Client: The target is N-(5'-phosphoribosyl)anthranilate isomerase from Bacteroidota, an enzyme of tryptophan biosynthesis. The sequence may be one domain of the protein, and the binder is a 67-residue minibinder.

Target: MKLKVCGMKYPDNVSAATALAPDYMGFIFYKPSKRYCGETLTPAFVKGLPASIITTGVFVNESLEKVLRICASYGFKAVQLHGHETPDFCLSCKEAGLEVIKVFHVGEEMDWSILEPYKKATDYFLFDTKTPEYGGSGNRFNWELLKQYDNEIPLFLSGGVDETILEELDILKNVNIYALDINSRFESEPGLKDVARIKKFKSALISASDGYHS

Starting design: MKFSKEEIEEIIEEFINEFHQFAFSEEFKKNLREIFYELAKDYDDVDDLIRAVFSRLEEKYGLDDII

Predicted starting complex, target first:
């Protein structure tokens, strides 16, 4: 199971996180975000990161021209489309050579049919399991719902992911989870990752995943 | 008021359009509008206003990584 660390903002923190050898790093280009990195990280800095890390630009309803321009400038290998980008938008990114991750927000119920138009236009889906509709205790997604997923497209599992997911791996064993996406639960403040905590989590995840595969 | 009423309504409409998967219920939309009007008094930049709105939504709904 792969690991994506999203919301990277500060150069020294990014550098420290590379030592963890995450499979993906996410870089948010939505200016209202507390984790917006467009003024804190340069294209040259991101291009200098280890080639083993799939650097991912994260966008919300940005124009295709600007998405492609930013991705080319920063050397992003993947794009995470977090808004209402259409299947045609996704396909255009894929045809430009980007690995495409399309985000869907999963609540108490899911209309799985909305995924069909995206299957040929994306490489991965990301299921974001946090939504404002859950009220004050709405940080919890019912993982049992994922048993209904047809497993055709590999998933990034996201939305309040922390160490408690290690207790849920048996429930998730038949779900085509390609990667876990971590962000705010592993921060000391927005955009500043707790590298020591992520290191422990990755080690625990590897140990649990080795038992999972055997 | 740093935004006119028309400007606030346009910002709200664009926000709902961008993130309508977050705002599926009429109760949520009503709460969202109230938050925008309250916070618009303190900000003169759209991105700063939206950032403040996200922080309030995170507090109100117990969420910590909307985006």
């Amino acid at each position: 199971m792969k690991l994506k660390v999203c919301g990277m903002k500060y150069p020294d923190n990014v550098s420290a996180a590379t030592a963890l050898a995450p499979d993906y790093m996410g870089f948010i280009f939505y200016k209202p975000s507390k984790r917006y990195c467009g003024e804190t990280l340069t294209p040259a800095f991101v291009k200098g990161l280890p080639a083993s890390i799939i650097t991912t630009g994260v966008f919300v309803n940005e124009s295709l021209e600007k998405v492609l321009r930013i991705c080319a400038s920063y050397g992003f290998k993947a794009v995470q489309l977090h808004g209402h980008e259409t299947p045609d938008f996704c396909l255009s990114c894929k045809e430009a050579g980007l690995e495409v991750i399309k985000v869907f927000h999963v609540g108490e119920e899911m209309d799985w049919s909305i995924l069909e138009p995206y299957k040929k236009a994306t490489d991965y889906f990301l299921f974001d399991t946090k939504t404002p509709e859950y009220g004050g205790s709405g940080n919890r997604f019912n993982w049992e719902l994922l048993k209904q997923y047809d497993n055709e497209i590999p998933l990034f599992l996201s939305g309040g992911v922390d160490e408690t997911i290690l207790e849920e791996l048996d429930i998730l064993k038949n779900v085509n989870i390609y990667a876990l996406d971590i962000n705010s639960r592993f921060e000391s403040e927005p955009g500043l990752k707790d590298v020591a905590r992520i290191k422990k989590f990755k080690s625990a995840l590897i140990s649990a995943s080795d038992g999972y595969h055997s | 008021m740093k935004f006119s009423k028309e400007e606030i309504e346009e910002i709200i409409e664009e926000f709902i359009n961008e993130f309508h998967q977050f705002a599926f219920s009429e109760e949520f939309k009503k709460n969202l509008r109230e938050i925008f009007y309250e916070l618009a008094k303190d900000y003169d930049d759209v991105d700063d206003l939206i950032r403040a709105v996200f922080s309030r939504l995170e507090e109100k709904y117990g969420l910590d990584d909307i985006i």

What is the site like?

Consultant: It consists largely of loops and mixes nonpolar, polar and basic side chains. All structures and outcomes here come from computation, with nothing measured experimentally. Each candidate is built on the best design so far, the reference, and compared with it.

Client: Does S55D+L63M do anything to binding at all?

Consultant: Not really; it's predicted to be neutral, so the reference stays. Binder Asp55 turns a hydrogen bond with target Lys34 into a salt bridge. In the binder's terminal loop, Met63 keeps target Pro132 but loses the leucine's contacts with Lys130 and Thr131. The effects may cancel, or both may be small.

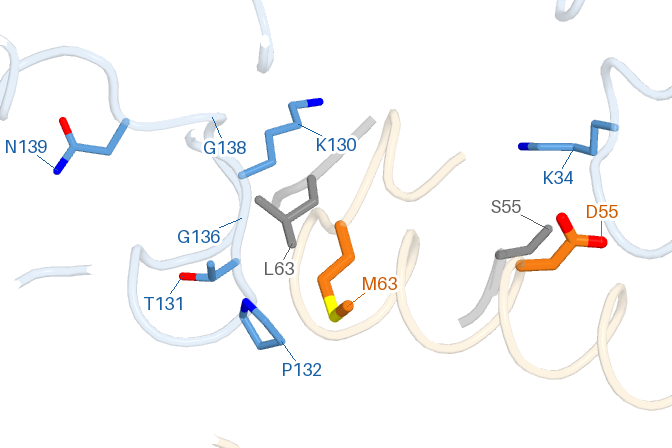
S55D+L63M near target Lys34, Lys130, Thr131 and Pro132, with old side chains gray, new ones orange and target residues blue. Throughout, dashed lines are the polar contacts of just the one model drawn; the text follows the consensus of the predictions, so the two can differ.

Client: How does Q21I stack up against the reference?

Consultant: Ahead of it in predicted binding, so it becomes the reference. Gln21, in the binder's first helix, touches target His84 and hydrogen-bonds to His105, whereas Ile21 has no steady partner. The benefit may be indirect: binder Glu18 and Phe19 now reach target Val60 and His82 respectively, and binder His20 bonds to the backbone of target Gly83.

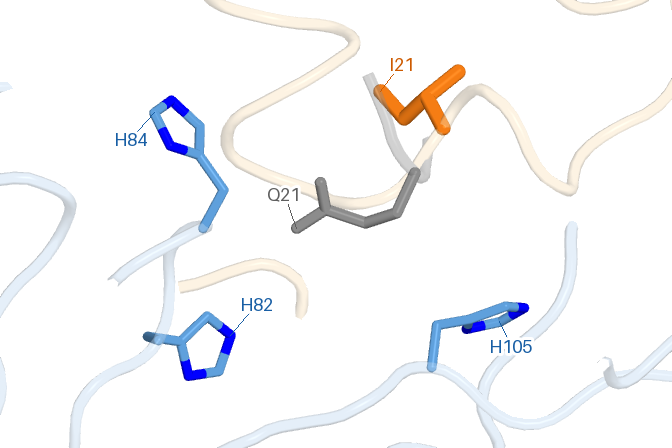
Q21I beside target His82, His84 and His105.

Client: If the reference acquires D47E+R51E, which way would binding move?

Consultant: Sharply downward, the prediction says, and the pair is dropped. In the reference, both third-helix residues rest against target Pro32, and binder Arg51 hydrogen-bonds to the backbone of target Lys31 and Pro32. The candidate cannot be placed reliably. Glutamate cannot donate those bonds, a plausible cause, though neither replacement is tested alone.

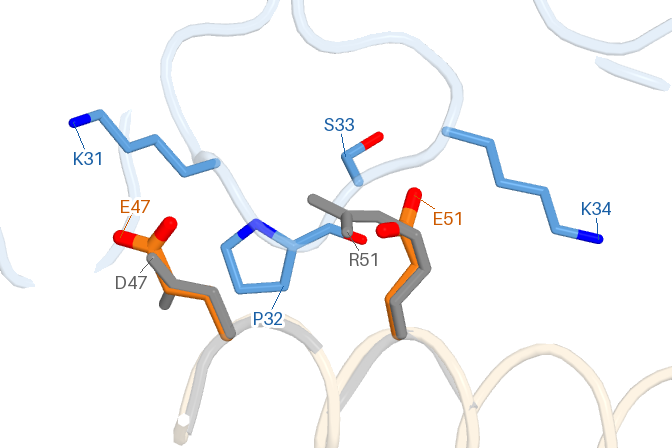
D47E+R51E laid onto the earlier design's pose, beside target Lys31, Pro32, Ser33 and Lys34.

Client: Would F19W+F54Y be a gain or a loss?

Consultant: A large predicted loss, so both phenylalanines stay. Binder Phe19 sits against target Tyr30, Val60 and His82, and binder Phe54 meets Tyr30 from the third helix. No dependable binding arrangement emerges for the candidate. Perhaps this patch cannot accommodate a larger ring, an added hydroxyl, or both.

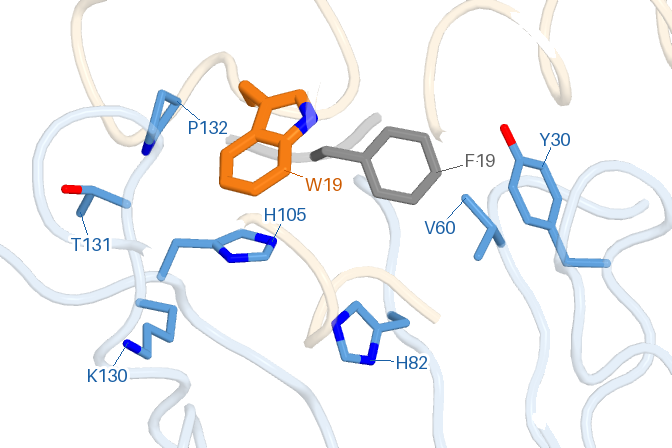
F19W with target residues including Tyr30, Val60 and His82.

Client: Does E18D+I66L affect binding?

Consultant: Yes, it's predicted to strengthen it, and both replacements carry forward. The shorter binder Asp18 keeps its contact with target Val60 and its hydrogen bond to Asn61, but gives up one to Tyr30. Binder Leu66, in the terminal loop, retains a backbone bond to target His82. Binder His20 gains a bond to the backbone of that histidine, which may contribute.

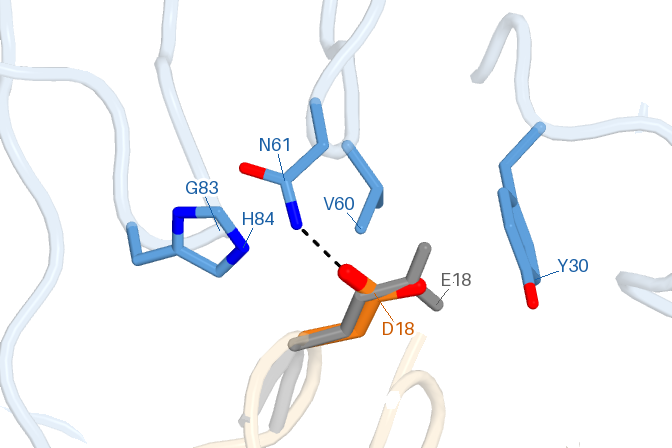
E18D near target Tyr30, Val60 and Asn61.

Client: Where does N17S+L63K stand against the reference?

Consultant: Behind it in modelled binding, so it's set aside. Binder Ser17 hydrogen-bonds to target His84, which the asparagine only grazes. But binder Lys63 abandons the leucine's packing against target Thr131 and Pro132, merely brushing Ser184 and Ser188, and binder Tyr61 and Gly62 lose backbone bonds. The loosened loop probably outweighs the new bond.

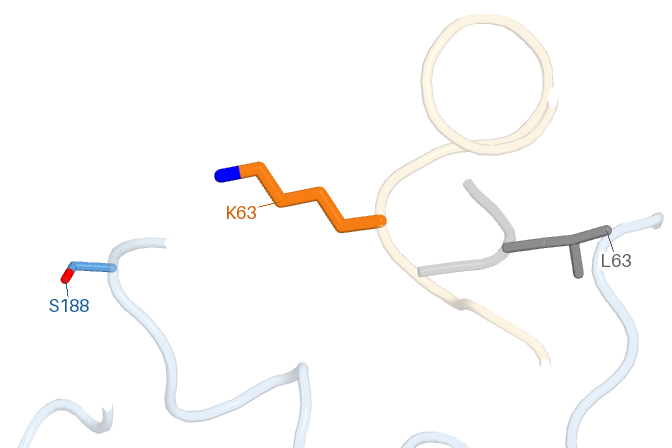
L63K near target Ser188, with the old binder laid onto the new pose.

Client: Suppose the reference takes on F54Y+K60I. Where does binding go?

Consultant: Far downward, by prediction, and neither is kept. Binder Tyr54 still meets target Tyr30 and Pro32, while Ile60, also in the third helix, loses only a faint contact with target Glu133. Those contacts don't explain the drop. Binder Phe19 does lose target Val60 and His82, suggesting a wider shift.

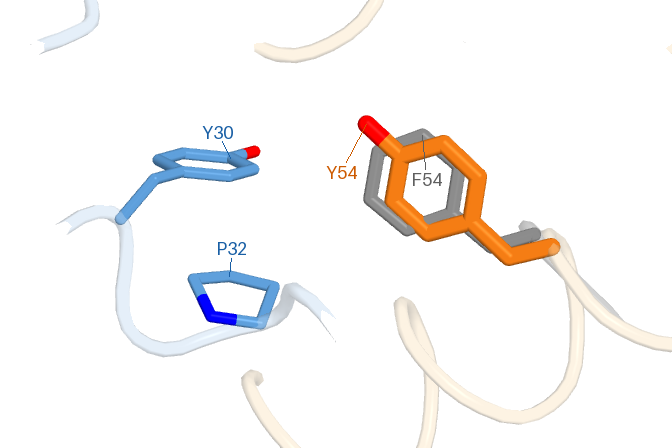
F54Y beside target Tyr30 and Pro32.

Client: Is F28M+F54A a gain or a loss for binding?

Consultant: A computed loss, leaving the reference unchanged. Phe28, in the binder's second helix, lies against target Pro132, and binder Phe54 against target Tyr30 and Pro32. Neither replacement holds a steady contact. Aromatic faces pack well on proline rings, so losing them probably costs more than new hydrogen bonds from binder Asn17 and Asp18 return.

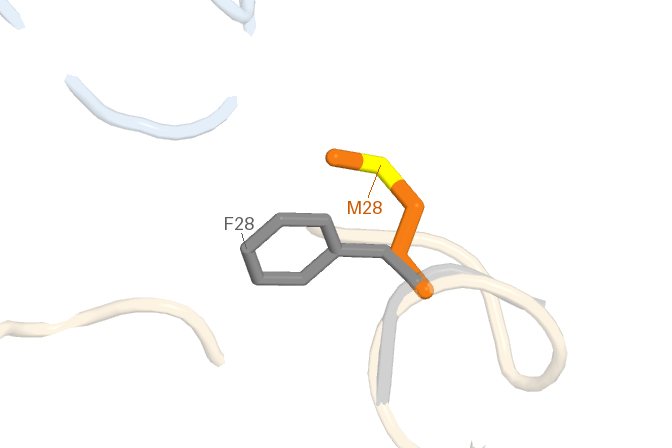
F28M, with no target residue close enough to be drawn.

Client: Does N17D make any difference?

Consultant: Not really; predicted binding is about the same, and this candidate isn't adopted. Binder Asp17 replaces a glancing contact with a backbone hydrogen bond to target His84. Meanwhile binder Phe19 loses target His82, which may offset it.

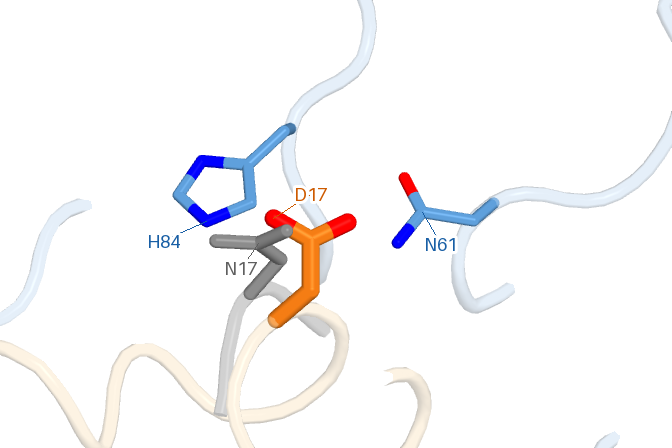
N17D beside target Asn61 and His84.

Client: How does I67L compare with the reference?

Consultant: Roughly level in the predictions, so isoleucine stays. At the binder's last position, both residues nestle against target Ile28, Tyr30 and His82 and make a backbone bond to Ser33, although leucine misses Val60. This pocket appears to tolerate either branched shape.

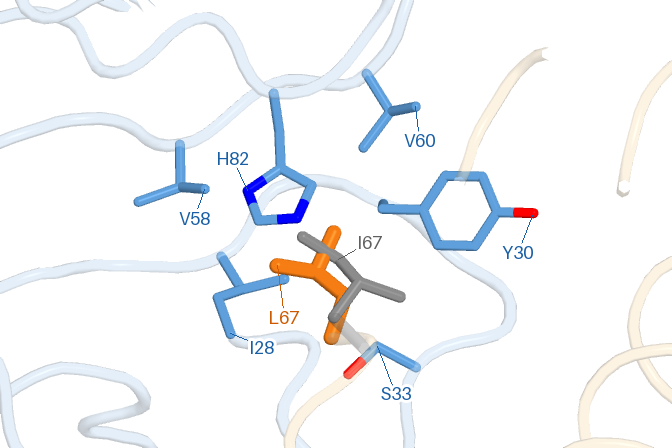
I67L among target Ile28, Tyr30, Ser33, Val58, Val60 and His82.

Client: With H20E+L66M added, which direction would binding move?

Consultant: Upward, as modelled, making this the new reference. Binder His20 bonds to the backbone of target His82 and Gly83 and touches His105; Glu20 instead lies against target His84 and hydrogen-bonds to it, a natural role for a carboxylate. Binder Met66 only skims target His82, losing the backbone bond. Binder Ile21 and Phe22 also pick up target His105 and Pro132 respectively. Neither replacement can be credited alone.

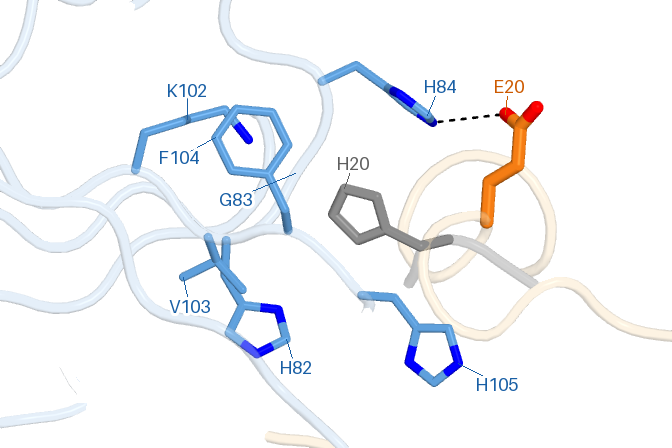
H20E with target residues including His82, Gly83, His84 and His105.

Client: Would I50M+F54W count as a gain or a loss?

Consultant: A large loss in predicted binding, so it's discarded. In the binder's third helix, Met50 touches target Pro32 as isoleucine does, but binder Trp54 loses the phenylalanine's hold on target Tyr30 and Pro32. The bigger ring may fit poorly, though methionine could share the blame.

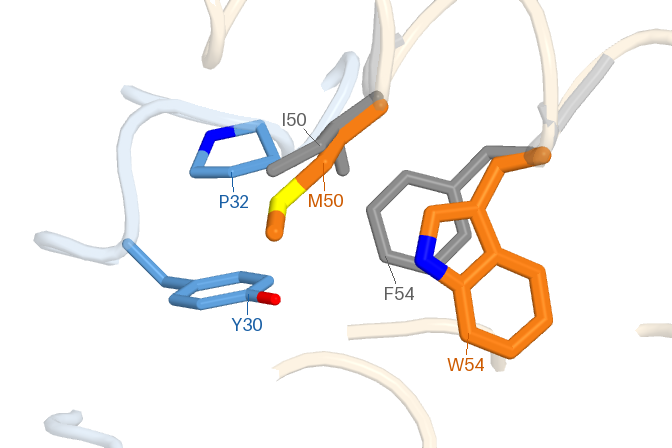
I50M+F54W beside target Tyr30 and Pro32.

Client: Does F28V+L63K change binding?

Consultant: Yes, it's expected to weaken it greatly, and the reference stands. Both binder positions leave target Pro132: Val28 moves to target Tyr134 and Gly135, and Lys63 to Tyr134. Binder Asp64 also loses hydrogen bonds to target Arg35 and Ser184. Nonpolar cover over that proline seems to help position the binder's loop.

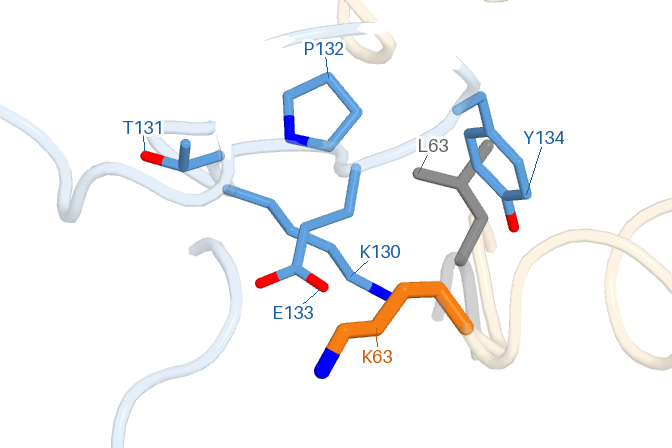
L63K beside target Lys130, Thr131, Pro132, Glu133 and Tyr134.

Client: How does N17D+F22Y measure up?

Consultant: Ahead on predicted binding, and it becomes the reference. In the binder's first helix, Phe22 touches target Lys130 and Pro132, whereas Tyr22 lies against target His105 and Asp128 and hydrogen-bonds to the aspartate. Binder Asp17 packs against and bonds to target His84, where asparagine makes only a backbone bond. Binder Tyr61 gains target Pro132 and Gly136. Since N17D alone is neutral on an earlier reference, tyrosine is the likelier contributor, but it isn't isolated.

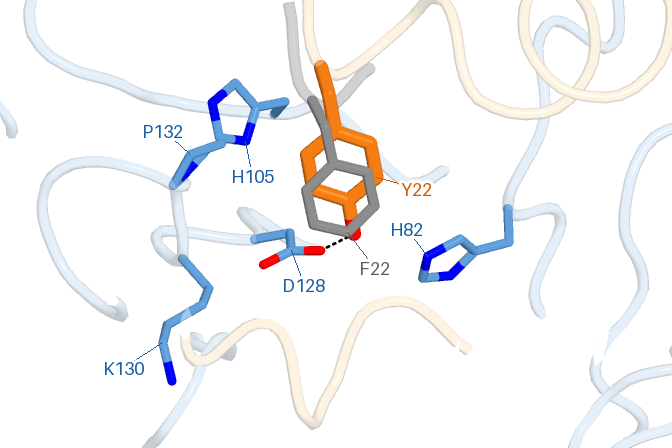
F22Y among target His82, His105, Asp128, Lys130 and Pro132.

Client: Would S55D by itself be a gain or a loss?

Consultant: Neither one, by prediction, so serine stays. Binder Asp55 again swaps a hydrogen bond to target Lys34 for a salt bridge. The added charge may bring little because binder Glu58 already pairs with that lysine, and binder Phe19 also loses target Val60.

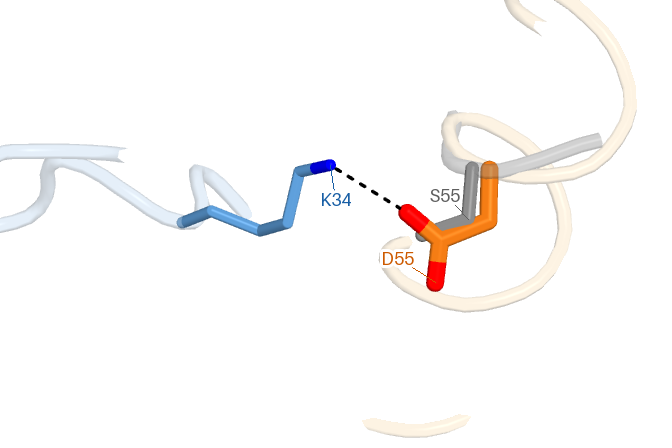
S55D beside target Lys34.

Client: Which design comes out best overall?

Consultant: The one carrying N17D+E18D+H20E+Q21I+F22Y+I66M, with position 66 passing through leucine on the way. It's predicted to bind far better than the start, and its modelled interface is a confident one.

Final design: MKFSKEEIEEIIEEFIDDFEIYAFSEEFKKNLREIFYELAKDYDDVDDLIRAVFSRLEEKYGLDDMI

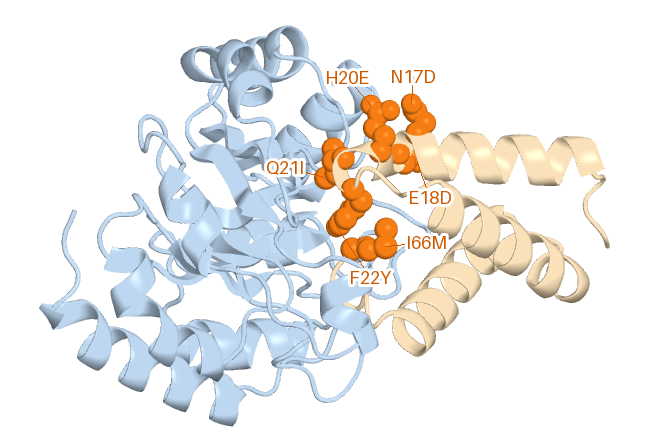
The whole final complex, with the target pale blue, the binder pale orange and side chains that differ from the start as orange spheres.

Client: So what does this target want from a binder?

Consultant: The predictions favor nonpolar packing in three places: binder Phe19 and Ile67 around target Tyr30 and Val60, binder Ile50 and Phe54 at target Pro32 and Tyr30, and binder Phe28 and Leu63 over target Pro132. Leucine serves about as well at 67.

Around these, they favor acidic residues at binder positions 17, 18 and 20, facing target His84 and Asn61, with isoleucine at 21 and a tyrosine at 22 that reaches target Asp128. Of those, only isoleucine shows a gain on its own. The best design also keeps binder Arg51 bonded to the target backbone, and salt bridges from binder Glu58 to target Lys34 and from binder Asp64 to target Lys130 and Arg185, though those two acids are never varied.

They disfavor lysine at binder position 63, tyrosine, tryptophan or alanine at 54, losing the ring at 28, tryptophan at 19, and glutamates at 47 and 51. Each warning comes from paired replacements, so the recurring ones, at 54, 63 and 28, deserve the most weight.